# Side-chain edits in a nanobody modelled against an Owenweeksia hongkongensis rhodanese-related sulfurtransferase

Target sulfurtransferase sequence: MFRLTKNKITLKIYNMKKLVYLMFPMLVFMASCGAQSTGDKDVTVAEAREMIKDDKVVIIDVRTPEEYEKGHLEGATLINFFGDDFDQKIAELPKDQEYLVYCHSGNRSGKAVKKMEEAGFTNTHNMTGGWSSWSAEVESKK

Starting nanobody (VHH) sequence: QVQLQESGGGLVQAGGSLRLSCAASGNILSNSDVGWYRQAPGKEREFVAAIYSGGDTYYADSVKGRFTISRDNAKNTVYLQMNSLKPEDTAVYYCASLDDGYWGQGTQVTVSS

The two are predicted to dock like this:
Amino acid sequence: MFRLTKNKITLKIYNMKKLVYLMFPMLVFMASCGAQSTGDKDVTVAEAREMIKDDKVVIIDVRTPEEYEKGHLEGATLINFFGDDFDQKIAELPKDQEYLVYCHSGNRSGKAVKKMEEAGFTNTHNMTGGWSSWSAEVESKK
Amino acid sequence: QVQLQESGGGLVQAGGSLRLSCAASGNILSNSDVGWYRQAPGKEREFVAAIYSGGDTYYADSVKGRFTISRDNAKNTVYLQMNSLKPEDTAVYYCASLDDGYWGQGTQVTVSS
């Protein structure tokens, strides 16, 4: 009686672990297939420079008009994050387009990307370091 | 609950100086982009100065060389030192958290000739 109980317990534990291992990869795979978090990630200035070589990327400057006038990325569209009409202007944009979003430091543009994601945009990128890092790289190449 | 509050306004003779302060009850002014704006009677609100999270600054041409923006992170306070004041500097001055879209209530600066 006692010998059978130990062997049965060991075999039962082994079989349950094998079943969990087999089902665990399938659950992780299904969860990975269900995760559609693509394209909405931060990019560096270096990555942004490569991205904008393709004409399909839309560049959004979310700074103030005064900041934009002083200098901005070529081809950037100004949508002031501090403006009363920010949400309206974002709602007018195609949601399936690829966007590069930047501000001076990355803070406003991080919040702007979050609002765009909540509004159903699927391919938006915050440029970390913003205009500050972008313009500093240009100056260092002189 | 976070609130922006300006202080340090008042009446001053032309050529004088004032220091404005912008304080918050939270840490929203530390490591953030902060601006000063002003509005004279019957005019649109206009940009004065900004200090960015990295410590770099930007000034309107009309105040460059006379005004200095600075930050004290330990006090969670942004300052606007205004020197060589002119009657055209007369306005209500507002601080703004550019990161969060908050305005202060404003402080009156009046420069007499």
């Amino acid at each position: 009686m006692f010998r059978l109980t130990k062997n049965k317990i060991t075999l039962k534990i082994y079989n349950m672990k094998k079943l969990v291992y087999l089902m665990f990869p399938m659950l992780v795979f299904m969860a990975s297939c269900g995760a559609q978090s693509t394209g909405d990630k931060d990019v560096t200035v270096a990555e942004a420079r490569e991205m904008i070589k393709d004409d399909k990327v839309v560049i959004i400057d979310v700074r103030t008009p005064e900041e934009y006038e002083k200098g901005h990325l070529e081809g950037a569209t100004l949508i002031n994050f501090f403006g009363d009409d920010f949400d309206q202007k974002i709602a007018e944009l195609p949601k399936d387009q690829e966007y590069l979003v930047y501000c001076h430091s990355g803070n406003r543009s991080g919040k702007a990307v979050k609002k765009m994601e909540e509004a159903g945009f699927t391919n938006t990128h915050n440029m970390t370091g913003g205009w500050s890092s972008w313009s500093a790289e240009v100056e260092s190449k002189k | 609950q976070v609130q922006l509050q300006e202080s340090g306004g008042g009446l001053v003779q032309a050529g004088g100086s004032l220091r404005l302060s912008c304080a918050a009850s939270g840490n929203i002014l530390s490591n953030s982009d902060v601006g000063w704006y002003r509005q004279a009677p019957g005019k649109e609100r206009e940009f004065v100065a900004a200090i960015y999270s990295g410590g770099d600054t930007y000034y309107a041409d009309s105040v460059k060389g006379r005004f200095t923006i600075s930050r004290d992170n330990a006090k969670n306070t942004v300052y606007l030192q205004m020197n060589s004041l002119k009657p055209e500097d007369t306005a209500v001055y507002y601080c703004a958290s550019l990161d969060d879209g908050y305005w202060g209530q404003g402080t009156q600066v009046t420069v007499s000739s």

The target site combined helical residues, including Glu66, Glu67, Lys70, Asn107, Arg108 and Lys111, with loop residues such as Thr64, Phe81, Phe82, Gly83, His104 and Ser105. Initially, the binder's CDR1 faced Ser105 and Arg108, its CDR2 met Glu66, Glu67, Lys70 and His104, and its CDR3 lay against Phe82, Asn107, Arg108 and Lys111. Numbering is sequential along each chain and follows no antibody scheme.

All structures and effects on binding were computed, not measured. Each trial was built on and compared with the baseline, the best design up to that point. Edited positions always belong to the binder.

## Asp33Asn

Following Asp33Asn in CDR1, the binder was predicted to bind more weakly. Asp33 had formed a salt bridge with target Arg108 and a hydrogen bond with Ser105, whereas Asn33 held no stable contact. The pose shifted: binder Asp56 left target His104, and binder Leu98 exchanged packing on Arg108 for a backbone hydrogen bond. Asparagine is similar in size but neutral, suggesting that the charge mattered. Asp33 was retained.

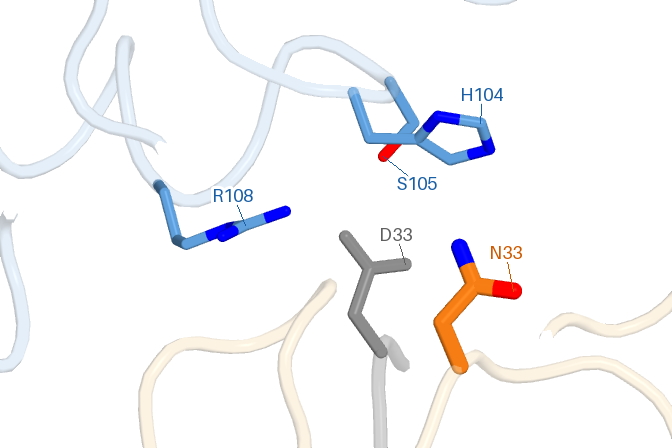
Asp33Asn near target His104, Ser105 and Arg108, with the old side chain in gray, the new one in orange and target residues in blue. Throughout, dashed lines are the polar contacts of just the one model drawn; the text follows the consensus of the predictions, so the two can differ.

## Leu98Tyr and Asp100Tyr

The Leu98Tyr/Asp100Tyr variant, edited in CDR3, showed improved predicted binding. Tyr98 kept the leucine's packing on target Phe82 and Arg108 and also reached Thr64. Tyr100 replaced a salt bridge to target Lys111 with packing, while binder Asp99 lost its backbone hydrogen bond to that lysine. Broader aromatic surfaces may have outweighed the polar losses, although neither edit was tested alone. Both entered the baseline.

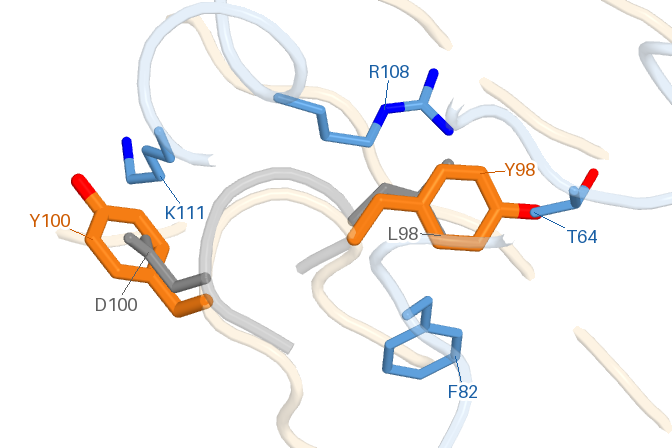
Leu98Tyr and Asp100Tyr with target Thr64, Phe82, Arg108 and Lys111.

## Ala96Pro and Asp99Leu

Against the baseline, the CDR3 variant Ala96Pro/Asp99Leu lost heavily on predicted affinity. Ala96 had rested on target Phe82, and Asp99 had only grazed Phe81, Asn107, Arg108 and Lys111. The variant could not be placed reliably. Proline may have distorted the base of the loop, or leucine may have suited its polar surroundings poorly. Neither edit was kept.

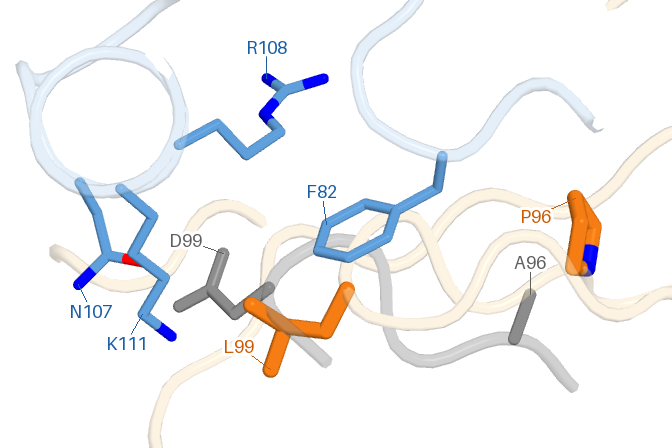
Ala96Pro and Asp99Leu with target Phe82, Asn107, Arg108 and Lys111.

## Asp33Tyr and Ser53Glu

For the variant combining Asp33Tyr in CDR1 with Ser53Glu in CDR2, predicted affinity fell sharply. No dependable pose emerged. Tyrosine could not reproduce the salt bridge from Asp33 to target Arg108, while glutamate added length and charge where Ser53 had brushed target Ser105 and Asn107. The loss of the acid at position 33 was a plausible cause, but the edits were not separated. Both were discarded.

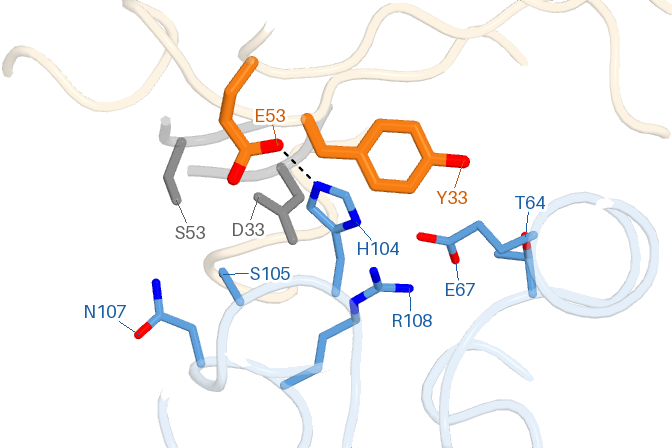
Asp33Tyr and Ser53Glu with target residues including His104, Ser105, Asn107 and Arg108.

## Tyr58Met and Tyr98Trp

Tyr58Met in CDR2 and Tyr98Trp in CDR3 together made the nanobody a tighter binder in the prediction. Met58 still packed on target Lys70 but lay against Glu67 instead of Glu66. Trp98 added target Glu67 to the tyrosine's contacts with Thr64, Phe82 and Arg108, although binder Asp56 lost its hydrogen bond to target His104. The larger indole and the flexible methionine could each have improved the fit. Both were carried forward.

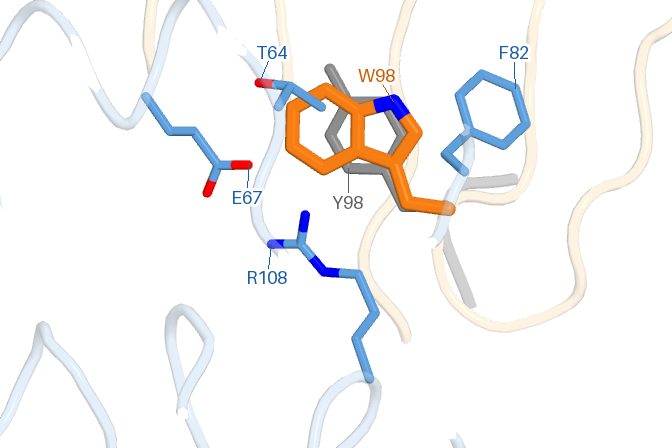
Tyr98Trp with target Thr64, Glu67, Phe82 and Arg108.

## Asp33Tyr and Tyr102Trp

Modelled in complex with the target, the variant carrying Asp33Tyr in CDR1 and Tyr102Trp in CDR3 was seemingly a far weaker binder. Its position on the target was uncertain. Asp33 had paired with target Arg108, whereas Tyr102 had made only glancing contact with Phe82. The repeated loss with Asp33Tyr pointed again to the salt bridge, without excluding an effect of the bulkier Trp102. The baseline stood.

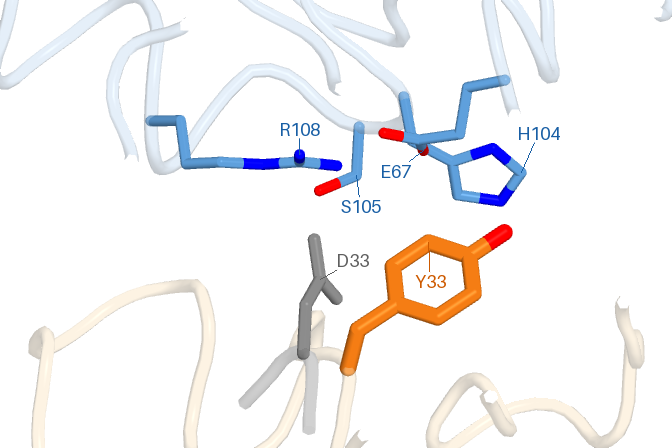
Asp33Tyr with target Glu67, His104, Ser105 and Arg108.

## Gly101Lys

Following Gly101Lys in CDR3, the binder was expected to bind more strongly. Glycine had scarcely reached target Phe82. Lys101 packed on Phe81 and Phe82 and hydrogen-bonded to the backbone of Phe81 and Gly83, and binder Asp56 regained its hydrogen bond to target His104. Lysine probably suited this loop because its hydrocarbon stem could cover the rings while its amine reached backbone carbonyls. The nearby positive charge of target Lys115 was apparently tolerated. The edit joined the baseline.

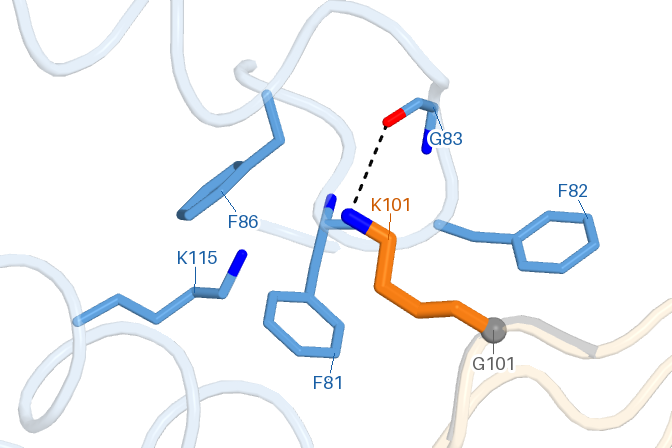
Gly101Lys with target Phe81, Phe82, Gly83, Phe86 and Lys115.

## Asp99Ser and Tyr102Phe

The CDR3 variant Asp99Ser/Tyr102Phe showed essentially unchanged predicted binding. Ser99 formed a hydrogen bond with target Asn107, which the aspartate had only skimmed, and binder Asp33 gained packing on target Arg108. Phe102 remained as peripheral to target Phe82 as the tyrosine had been. Neither the charge at position 99 nor the hydroxyl at 102 appeared essential. The edits were not adopted.

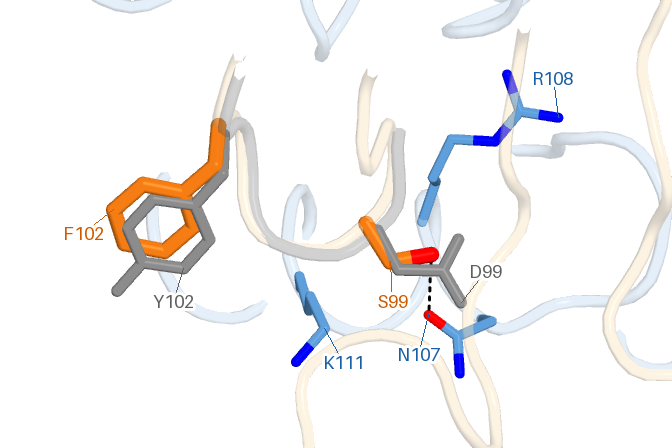
Asp99Ser and Tyr102Phe with target Asn107, Arg108 and Lys111.

## Tyr100Ser

Against the baseline, Tyr100Ser in CDR3 roughly tied on predicted affinity. The small serine gave up most of the ring's packing on target Lys111, while binder Asp99 recovered its backbone hydrogen bond to that residue. The packing therefore seemed either minor or readily compensated. Tyr100 stayed.

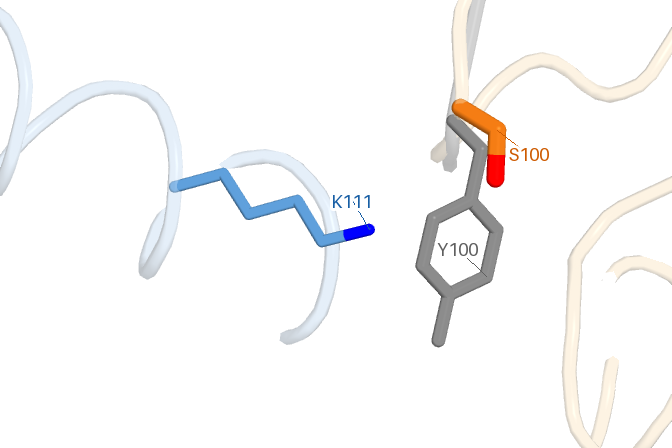
Tyr100Ser beside target Lys111.

## Tyr52Thr

For the Tyr52Thr variant in CDR2, computed affinity dropped steeply. Tyr52 had hydrogen-bonded to target Glu67 and packed on both Glu67 and His104; with threonine, no reliable complex was obtained. Threonine also bears a hydroxyl, but its short, branched side chain presumably could neither reach the glutamate nor replace the ring. Tyr52 was retained.

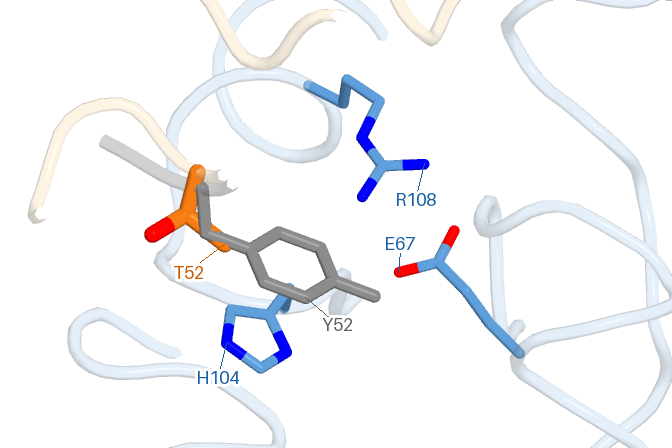
Tyr52Thr, laid onto the earlier design's pose, with target Glu67, His104 and Arg108.

## Trp98Ile

Trp98Ile in CDR3 was predicted to make the nanobody a looser binder. Isoleucine kept the packing on target Phe82 and Arg108 but lost Thr64 and Glu67. New salt bridges from binder Asp61 to target Lys70 and from binder Asp99 to target Arg108 did not make up the difference. Hydrophobicity alone thus seemed insufficient, and the breadth of the ring probably mattered. Trp98 was kept.

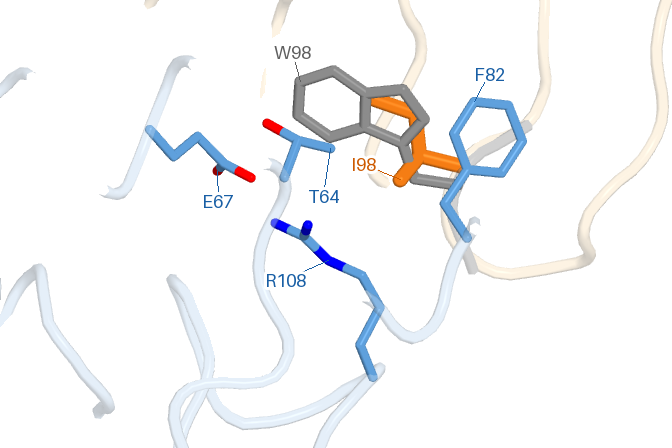
Trp98Ile with target Thr64, Glu67, Phe82 and Arg108.

## Lys101Phe and Tyr102Phe

In the modelled complex, the CDR3 variant Lys101Phe/Tyr102Phe appeared to be a much weaker binder. Phe101 still packed on target Phe81 and Phe82 and removed the like-charge pairing with Lys115, but it lost the backbone hydrogen bonds to Phe81 and Gly83. Phe102 stayed marginal to Phe82. Because Tyr102Phe had been tolerated alongside Asp99Ser, the loss of lysine was the likelier cause. Both edits were dropped.

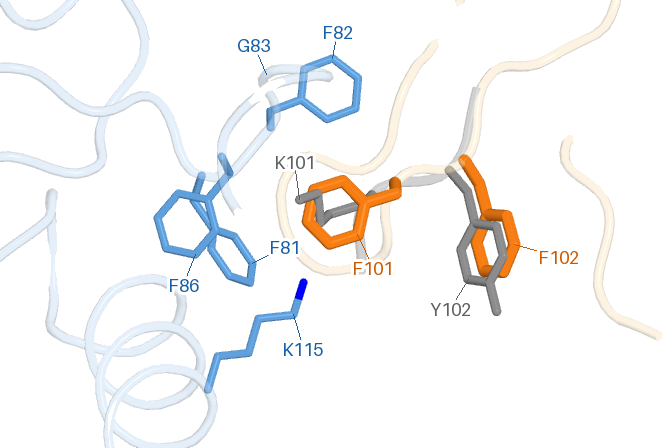
Lys101Phe and Tyr102Phe with target Phe81, Phe82, Gly83, Phe86 and Lys115.

## Asp99Phe and Lys101Val

Following Asp99Phe and Lys101Val in CDR3, predicted binding was weaker. Phe99 turned slight contacts into packing on target Asn107, Arg108 and Lys111, with a backbone hydrogen bond to Lys111. Val101 still lay on target Phe81 and Phe82, but its side chain could not hydrogen-bond to their loop. The result was consistent with a role for the lysine amine, although Phe99 may also have contributed. The baseline was unchanged.

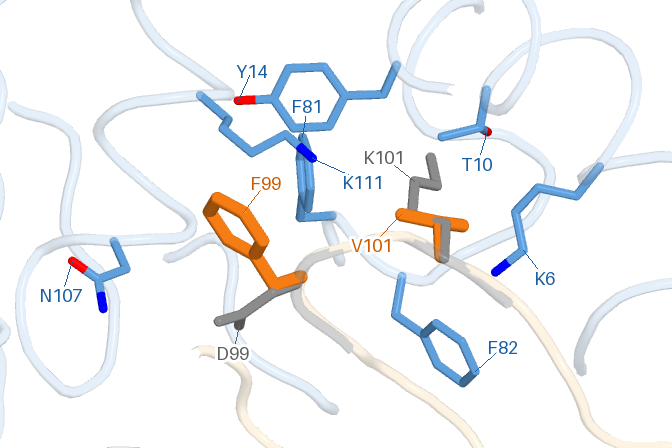
Asp99Phe and Lys101Val, with the old binder laid onto the new pose, near target residues including Phe81, Phe82, Asn107 and Lys111.

## Tyr52Leu and Asp56Asn

The CDR2 variant Tyr52Leu/Asp56Asn showed reduced predicted binding. Leu52 packed on target His104 but lost all contact with Glu67, and Asn56 lacked the aspartate's hydrogen bond to His104. Elsewhere, binder Ser53 gained a backbone hydrogen bond to His104, while binder Asp33 packed on target Arg108 and binder Asp99 formed a salt bridge with it. Leucine may have replaced part of the ring's packing, though Asn56 complicated that reading. Neither edit was retained.

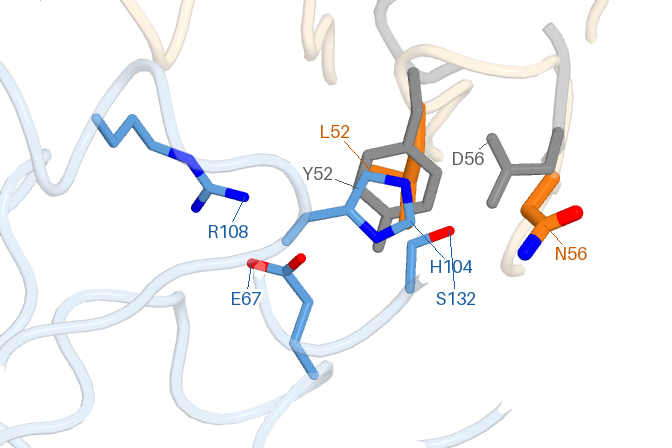
Tyr52Leu and Asp56Asn with target Glu67, His104, Arg108 and Ser132.

## Tyr52Val and Tyr100Phe

Against the baseline, Tyr52Val in CDR2 with Tyr100Phe in CDR3 lost by a wide margin on predicted affinity. The variant yielded no trustworthy pose. Valine removed the ring and hydroxyl that had engaged target His104 and Glu67, whereas phenylalanine preserved the ring that had packed on Lys111. Since position 100 had accepted serine and the similarly shaped Thr52 had sufficed to unsettle the pose, Val52 was the more probable cause. Both edits were set aside.

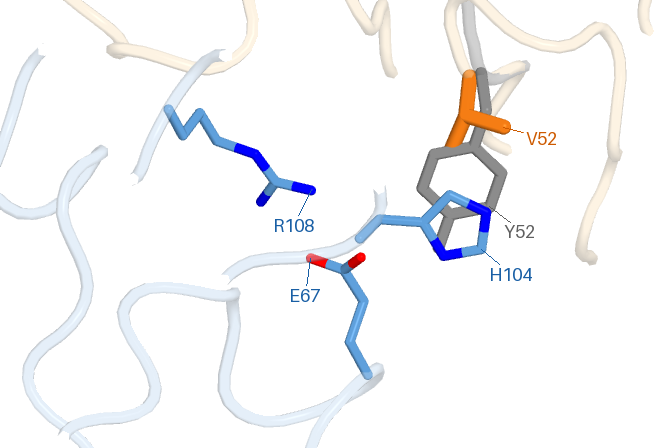
Tyr52Val, laid onto the earlier design's pose, with target Glu67, His104 and Arg108.

## Tyr59Gly

For the Tyr59Gly variant in CDR2, predicted affinity stayed about level. Tyrosine and glycine alike made only marginal contact with target Lys70, suggesting that this side chain added little to the interface. Tyr59 remained in the baseline.

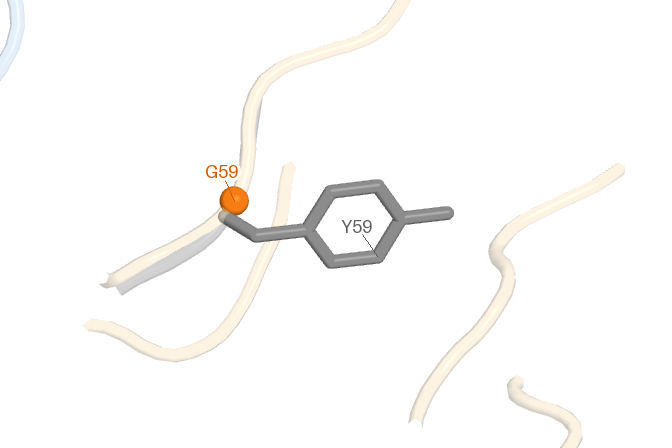
Tyr59Gly, with no target residue close enough to be drawn.

## Tyr59Glu and Tyr100Gln

Tyr59Glu in CDR2 and Tyr100Gln in CDR3 left the binder neither appreciably tighter nor looser in the prediction. Despite its opposite charge, Glu59 stayed on the fringe of target Lys70. Gln100 gave up packing on target Lys111, while binder Asp99 gained a salt bridge and backbone hydrogen bond to Lys111 and packing on Asn107. As with Ser100, the neighbouring residue may have compensated. The edits were not carried forward.

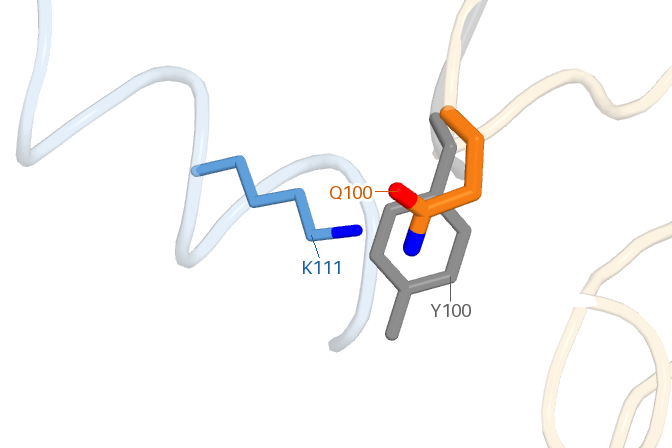
Tyr100Gln beside target Lys111.

## Final design

The best design was the baseline established by Gly101Lys, which differed from the start by Tyr58Met, Leu98Trp, Asp100Tyr and Gly101Lys. Its interface was modelled with confidence, and its predicted binding was far better than that of the starting nanobody.

Final nanobody sequence: QVQLQESGGGLVQAGGSLRLSCAASGNILSNSDVGWYRQAPGKEREFVAAIYSGGDTMYADSVKGRFTISRDNAKNTVYLQMNSLKPEDTAVYYCASWDYKYWGQGTQVTVSS

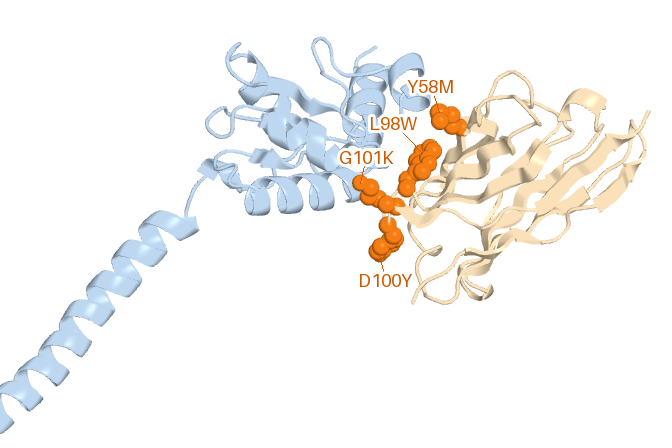
The whole final complex, with the target in pale blue, the binder in pale orange and side chains that differ from the start as orange spheres.

## What the predictions favored at this site

The predictions favored a binder built around positions 33, 52, 98 and 101. Position 33 called for an acid facing target Arg108, and position 52 for a tyrosine that both packed on target His104 and hydrogen-bonded to Glu67. Position 98 preferred a broad aromatic, with tryptophan spanning target Thr64, Glu67, Phe82 and Arg108. Position 101 favored lysine, long enough to lie on target Phe81 and Phe82 and able to donate hydrogen bonds to the loop backbone.

Supporting contacts, not tested individually, came from binder Phe47 on target Glu66, Asp56 on His104, Met58 on Glu67 and Lys70, and Ala96 and Trp103 on Phe82. Binder positions 59 and 100 were comparatively permissive, and Ser99 with Phe102 was tolerated.

The predictions argued against neutralizing Asp33, shortening Tyr52 or replacing Trp98 with a smaller aliphatic residue. Purely hydrophobic side chains at position 101 and the Pro96/Leu99 pair also fared poorly, though only in combined edits. Salt bridges gained elsewhere did not restore predicted affinity when the central contacts were lost.